Q: The target is Fucolectin tachylectin-4 pentraxin-1 domain-containing protein from Mytilus, possibly a single domain: MLFVLLIHATVLLTITAQKNLTPRGQASQTGTLRVNSNAISAIQPPISNTFQNGDNIYCTHTTGYYVPNPKPAWWMFEFCFESAYITDIQIYYREGQAERMDGFKLYVTNTSTIPPDGYLCYEDGPGLPSITQTIPCNQLGKYVIYYDDKGSFHVNRDIGPIVELCYVAINGPLWASECSFVLSK

The starting minibinder, 68 residues long, is: MSLAEWKKGLEAFAEEIDGPITDEDEEQLVKEFRQGFKEAEPGASSEEAKEIDEFFKKMIQKVRERFQ

The predicted pose of the binder on its target:
């Protein structure tokens, strides 16, 4: 009985300490189709699967180069500090575009290398993926990379991979480490 | 790949754009395309690079007219 109570208390403490860590870094991506669909859109409110409402764009949109330029599409988050322990990653993809998620891979890495070189948290299997997912990934790292080199062929085979993330949460324990103020340039 | 294949791909790209393109957007896209073409076709002549660049801008203009 005492042993079981200690296990339950440890689990409860771990759960209550976890937070979304995306305020502690910055994002980049393969390219940007429209300026307001840049990489930072995935780490800003609202939390939704809605791409656009009027003049407001809420999701990332990579350029979507076609077959003649078959570069993979990716979105990357970098912590402002050396590394963080991650427990899970939540993904909100653009509604109506789930076929564009086909074959995506999610990595936690220590380098910004593309293709990613690090821990593979998740690889999309066959079938139409869910546009909202919570992916367990207990891993220490500096980067989180959403990577897709497959693309969608349902409409036009000349269109390369596209990434359209509306929100990404990167959950883990919040340590005392804070972002240093750094004048980059 | 041939310039004809590139042009076909650029037509498909332009048709998939679902919103207006601003001057700032076009400037960024032209820069990214030039670099992407250079990396994908390092053996292309300067004449081929100019031709495909002009075609890319033409496709962007077509999109801008569609969303006026």
């Amino acid at each position: 009985m005492l042993f079981v109570l200690l296990i339950h208390a440890t689990v409860l403490l771990t759960i209550t300490a976890q937070k979304n860590l995306t305020p502690r870094g910055q994002a980049s991506q393969t390219g940007t189709l429209r300026v307001n669909s840049n990489a930072i859109s995935a780490i800003q409110p609202p939390i939704s699967n809605t791409f656009q409402n009027g003049d407001n764009i809420y999701c990332t949109h990579t350029t979507g180069y076609y077959v003649p330029n078959p570069k993979p599409a990716w979105w990357m988050f970098e912590f402002c500090f050396e590394s963080a322990y991650i427990t899970d990653i939540q993904i909100y993809y653009r509604e109506g575009q789930a076929e564009r998620m086909d074959g995506f891979k999610l990595y936690v890495t220590n380098t910004s290398t593309i293709p990613p070189d690090g821990y593979l948290c998740y690889e999309d299997g066959p079938g139409l993926p869910s546009i909202t997912q919570t992916i367990p990934c207990n891993q220490l790292g500096k980067y989180v990379i959403y990577y897709d080199d497959k693309g969608s062929f349902h409409v036009n085979r000349d269109i390369g991979p596209i990434v359209e993330l509306c929100y990404v949460a990167i959950n883990g324990p919040l340590w005392a480490s804070e972002c240093s103020f750094v004048l980059s340039k | 790949m041939s310039l004809a294949e590139w042009k076909k791909g650029l037509e498909a790209f332009a048709e998939e754009i679902d919103g207006p393109i601003t001057d700032e957007d076009e400037e960024q896209l032209v820069k990214e395309f030039r670099q992407g073409f250079k990396e994908a076709e390092p053996g292309a002549s300067s004449e081929e690079a100019k031709e495909i660049d002009e075609f890319f801008k033409k496709m962007i203009q077509k999109v801008r007219e569609r969303f006026q």

Where do they meet?

A: Mostly on target loops. The binder's first two helices and connecting loop cover target L33, R34 and Y66, with salt bridges to target K71, R94 and R100. All structures and outcomes here are computed predictions, not measurements. Each mutant edits the binder's running best, and its edits carry forward only if it improves on that design.

Q: What do Q to M at position 28 and E to Q at position 32 do to complex formation?

A: It is predicted to be strongly favoured, and both carry forward. In helix 2, M28 trades a hydrogen bond to the target's T32 backbone for packing against target T32, R34 and V35. Q32 takes over that bond, leaving target T63. Together they may add packing while keeping the backbone satisfied.

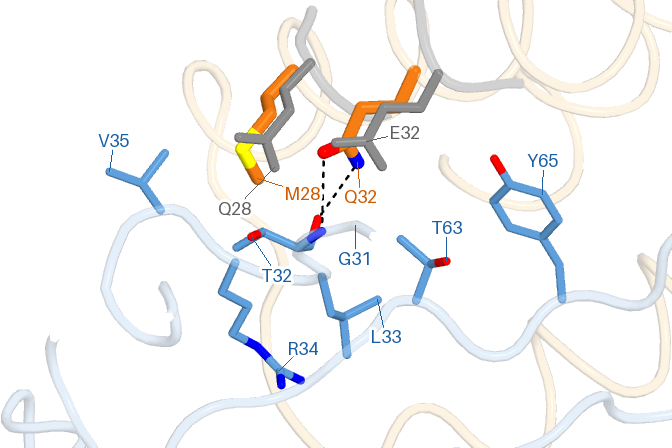
Edits at positions 28 and 32 beside target T32, R34 and V35, with old side chains gray, new ones orange and target residues blue. In every panel, a dashed line is a polar contact in that particular model; the discussion ignores those that don't recur across predictions.

Q: How would M to I at position 1 and P to E at position 20 change engagement?

A: They weaken predicted engagement. Position 1 still meets target P68, but binder loop positions 19 and 20 lose their backbone hydrogen bonds to target R34. Proline's rigidity may hold that loop in shape.

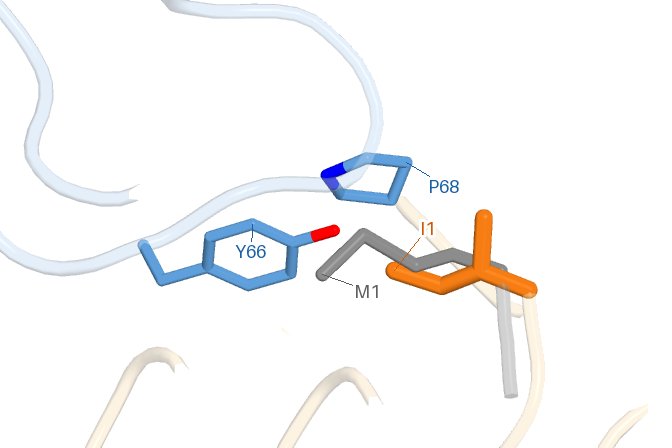
M to I at position 1, near target Y66 and P68.

Q: Briefly: M to Q at position 1, I to V at position 17, K to E at position 58, and binding?

A: Predicted binding improves, so all three stay. Q1 reaches target N69 as well as P68, the smaller V17 only grazes target L33, and position 58 remains outside the interface. These contacts don't clearly explain the gain.

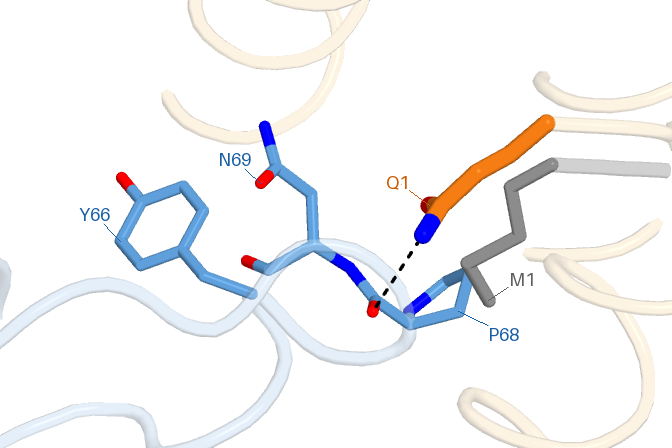
M to Q at position 1, near target P68 and N69.

Q: Following G to A at position 9 and Q to L at position 32, how does the binder compare with the running best?

A: It is predicted to bind far worse, with no reliable placement. Leucine cannot supply Q32's hydrogen bond to target T32, and alanine might crowd target D158.

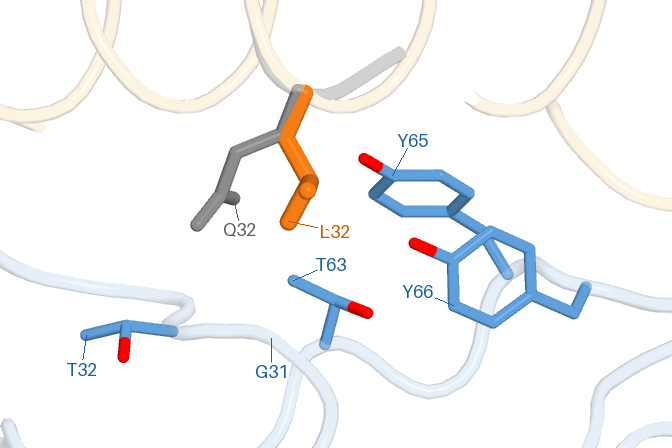
Q to L at position 32, overlaid on the earlier pose near target T32 and T63.

Q: What is expected for complex formation with E to A at position 24 and G to D at position 36?

A: It is predicted to be favoured, and both are kept. Position 24 still just brushes target V35. Where glycine made no lasting contact, D36 in helix 2 hydrogen-bonds to target Y65 and forms a salt bridge with target K71, a plausible contribution to the pair's gain.

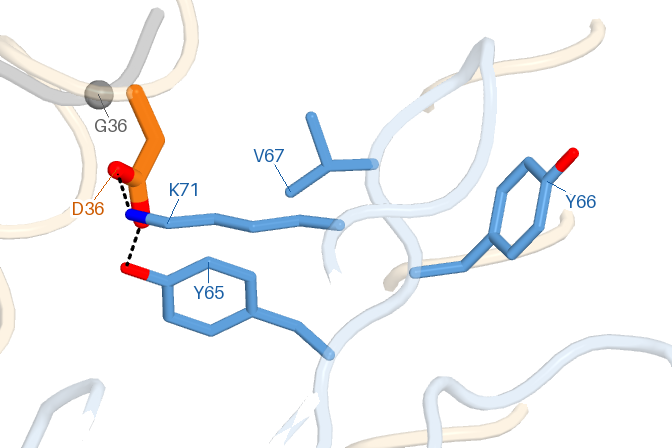
G to D at position 36, near target Y65 and K71.

Q: How would Q to F at position 1 and L to I at position 10 affect engagement?

A: Modelled engagement weakens. Position 1 leaves target P68, and position 10 in helix 1 loses its light touch on target Y65.

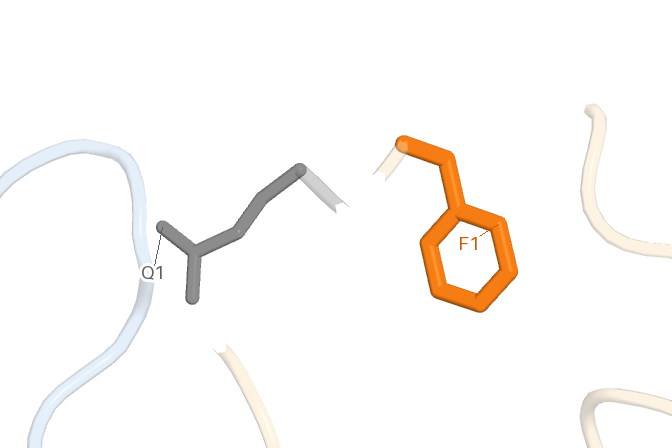
Q to F at position 1, with the old binder overlaid on the new pose and no target residue nearby.

Q: K to R at position 8, F to L at position 33, F to Y at position 56, and binding?

A: Predicted binding is impaired. R8 keeps the salt bridge to target D158, and L33 and Y56 still lie against target Y65, so the contacts leave this unexplained.

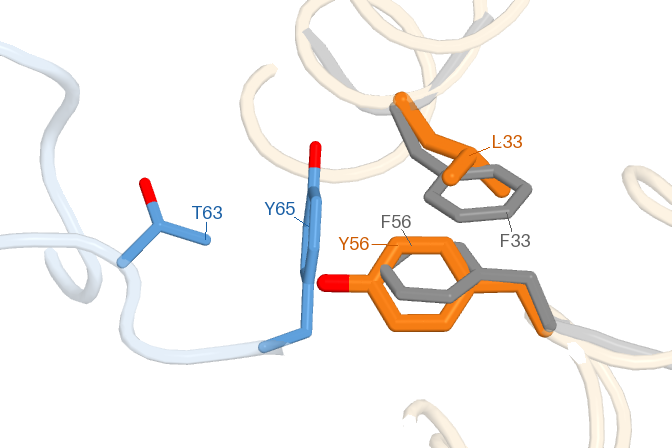
Edits at positions 33 and 56, near target T63 and Y65.

Q: After F to G at position 13 and F to N at position 33, how does the mutant compare?

A: It is expected to bind far worse, and its placement is uncertain. Both lost rings rested against target Y65, so the interface probably loses hydrophobic support.

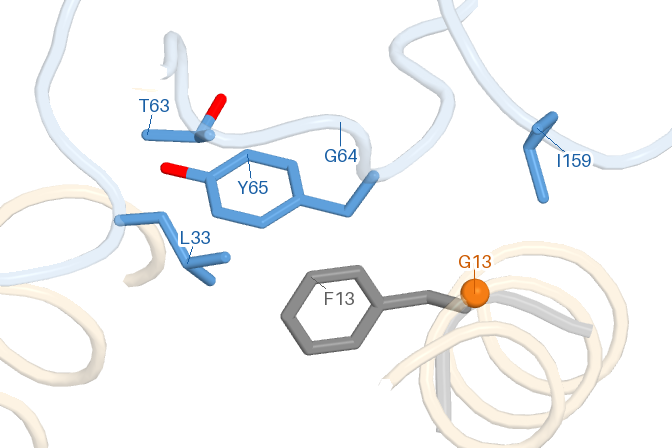
F to G at position 13, overlaid on the earlier pose near target L33 and Y65.

Q: What happens to complex formation with G to A at position 19 and F to L at position 56?

A: It is predicted to be strongly disfavoured. A19 touches target R34 but lacks glycine's backbone hydrogen bond, perhaps because the loop needs glycine's flexibility. In helix 3, L56 loses the ring's contact with target Y65.

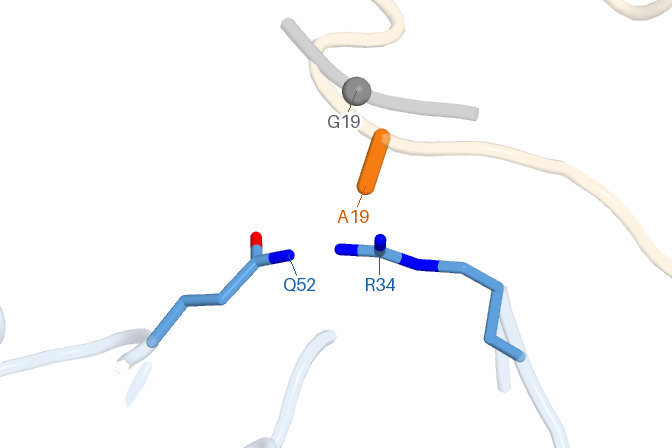
G to A at position 19, near target R34.

Q: How would G to H at position 9 and F to H at position 13 change engagement?

A: They greatly weaken predicted engagement. Unlike glycine, H9 hydrogen-bonds to the target backbone at Y65, V67 and D158. But H13 loses target L33 and G64, and binder G19 loses its bond to target R34, apparently outweighing those additions.

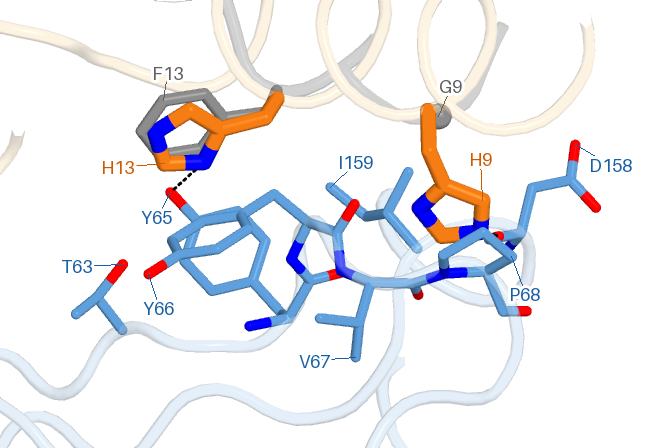
Edits at positions 9 and 13, near target Y65, Y66 and D158.

Q: Briefly: Q to M at position 1, K to L at position 8, and binding?

A: Predicted binding suffers. M1 adds contact with target N69, but uncharged L8 forfeits the salt bridge to target D158, which may matter more.

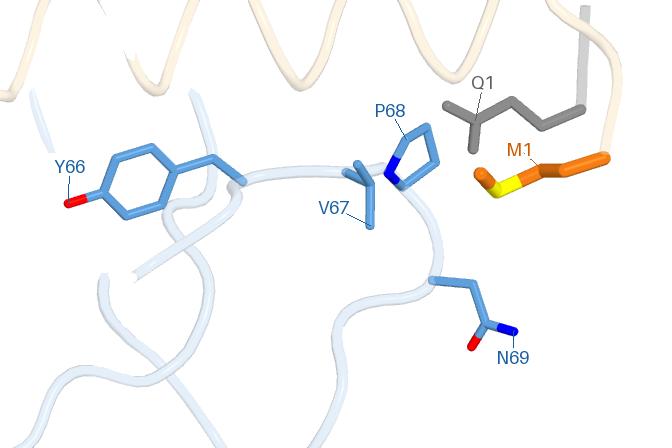
Q to M at position 1, near target P68 and N69.

Q: Following D to S at position 25 and E to N at position 41, how does the binder compare?

A: It is predicted to bind far worse. S25 keeps the hydrogen bond to the target's V35 backbone but stops packing against target R34, whose positive charge may suit aspartate. Loop position 41 loses only a glancing contact with target P68.

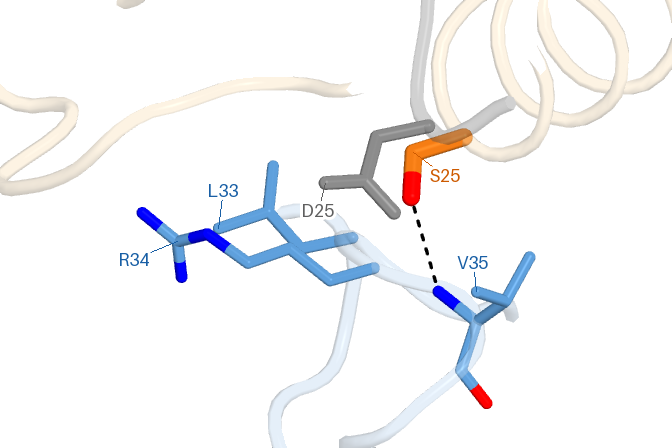
D to S at position 25, near target R34 and V35.

Q: What do F to V at position 13, E to W at position 16 and E to W at position 41 mean for complex formation?

A: It is predicted to be strongly disfavoured. V13 retains target Y65 but loses L33 and G64. W16 spreads across more target surface while giving up the salt bridge to target R100, and W41 makes no lasting contact.

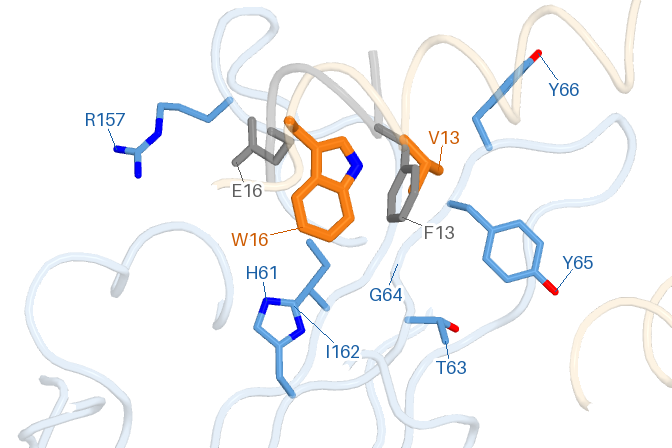
Edits at positions 13 and 16, near target H61, G64 and Y65.

Q: How would A to H at position 12 and I to D at position 21 alter engagement?

A: Modelled engagement weakens sharply, leaving no dependable pose. Histidine may be too bulky where alanine met target D158, and aspartate puts charge where isoleucine met the target's hydrophobic L33.

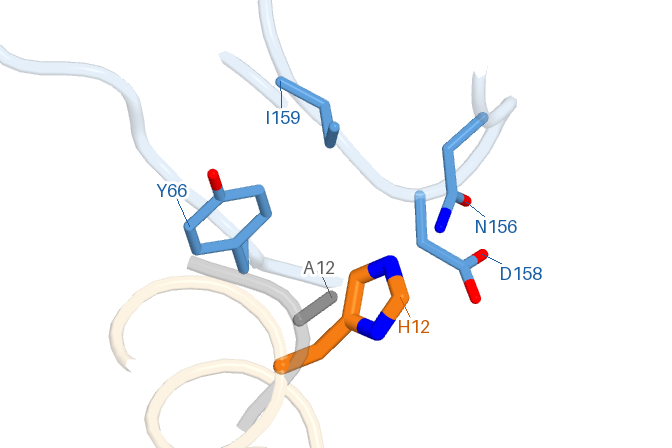
A to H at position 12, overlaid on the earlier pose near target D158.

Q: W to I at position 6, D to W at position 18, and binding?

A: Predicted binding is greatly impaired, and the binder shifts. I6 loses tryptophan's packing against target V67 and P68. W18 reaches target L33 but sacrifices salt bridges to target R34 and R94.

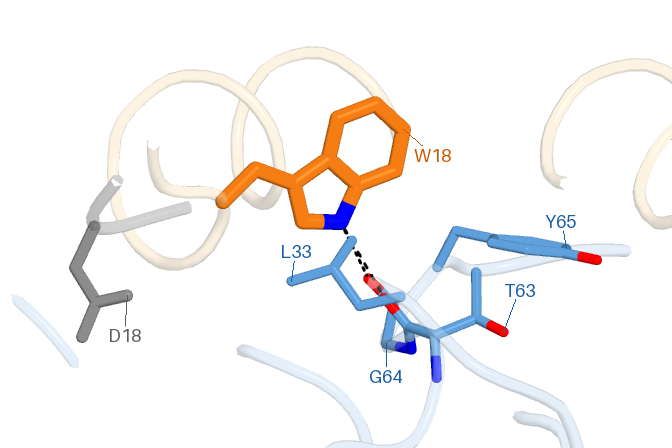
D to W at position 18, near target L33, with the old binder overlaid on the new pose.

Q: After L to F at position 10 and F to R at position 13, how does the mutant compare?

A: It is expected to bind far worse, in a shifted pose. Position 10 moves from grazing target Y65 to resting against Y66. R13 bonds to the target's T63 backbone but abandons L33, G64 and Y65, a patch that may prefer a nonpolar ring.

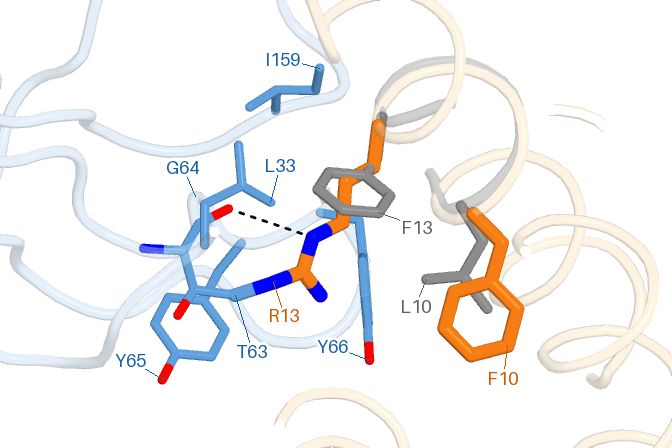
Edits at positions 10 and 13, near target T63, Y65 and Y66.

Q: What happens to complex formation with Q to M at position 1 and D to E at position 36?

A: It is predicted to be disfavoured. M1 adds target V67 and N69, and E36 keeps aspartate's partners. Binder F33 loses its backbone bond to target Y65, however, possibly because the longer acid nudges that tyrosine.

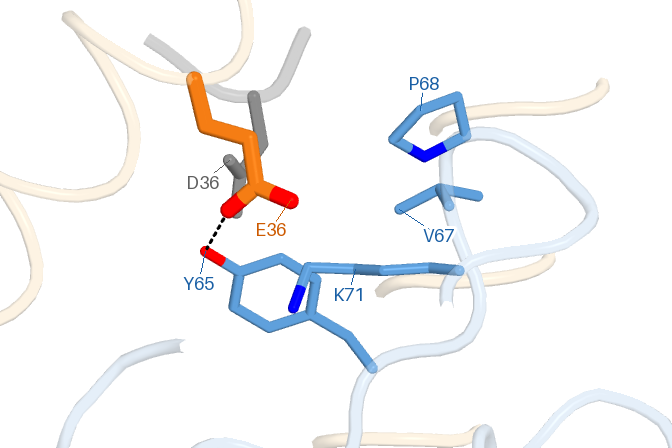
D to E at position 36, near target Y65 and K71.

Q: How would Q to M at position 1, M to R at position 28 and Q to E at position 32 change engagement?

A: They greatly weaken predicted engagement. M1 stays against target P68. R28 gains hydrogen bonds to the target's T32 and L33 backbone but loses packing against R34 and V35. E32, lacking glutamine's hydrogen donor, drops its bond to target T32.

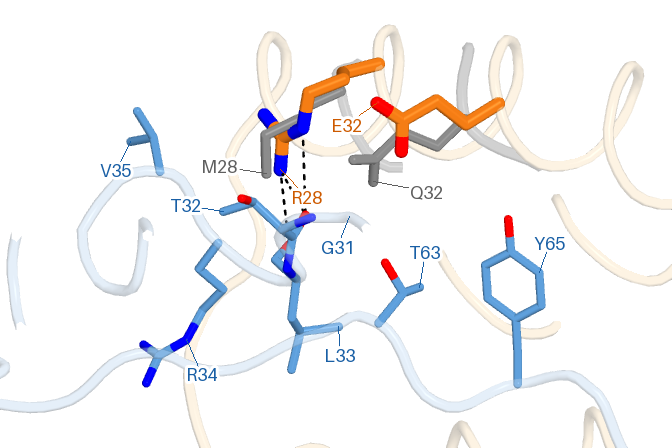
Edits at positions 28 and 32, near target T32, R34 and V35.

Q: Which design is best overall?

A: The one carrying Q1, V17, A24, M28, Q32, D36 and E58, predicted to bind far better than the start: QSLAEWKKGLEAFAEEVDGPITDADEEMLVKQFRQDFKEAEPGASSEEAKEIDEFFKEMIQKVRERFQ

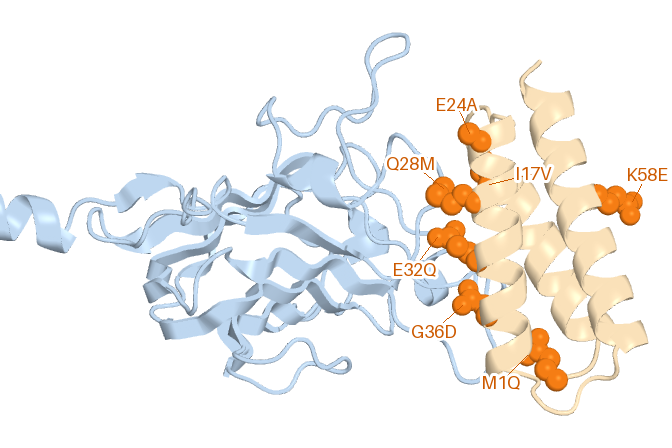
The final complex, with target pale blue, binder pale orange and side chains changed from the start as orange spheres.

Q: What does this target want from a binder?

A: Edits come in groups, so individual roles are inferred. The predictions favour binder phenylalanines at 13, 33 and 56 around target Y65, nonpolar packing from binder W6, I21 and M28, and an amide at 32 for the target's T32 backbone.

They also favour complementary charges: binder K8 with target D158, E16 with target R100, D18 with target R34 and R94, D25 beside target R34, and a short acid at 36 with target K71. Binder G19 and P20 appear to present the loop backbone to target R34.

They disfavour enlarging binder positions 9, 12 or 19, replacing F13, or trading salt bridges for hydrophobic bulk, even when new contacts appear.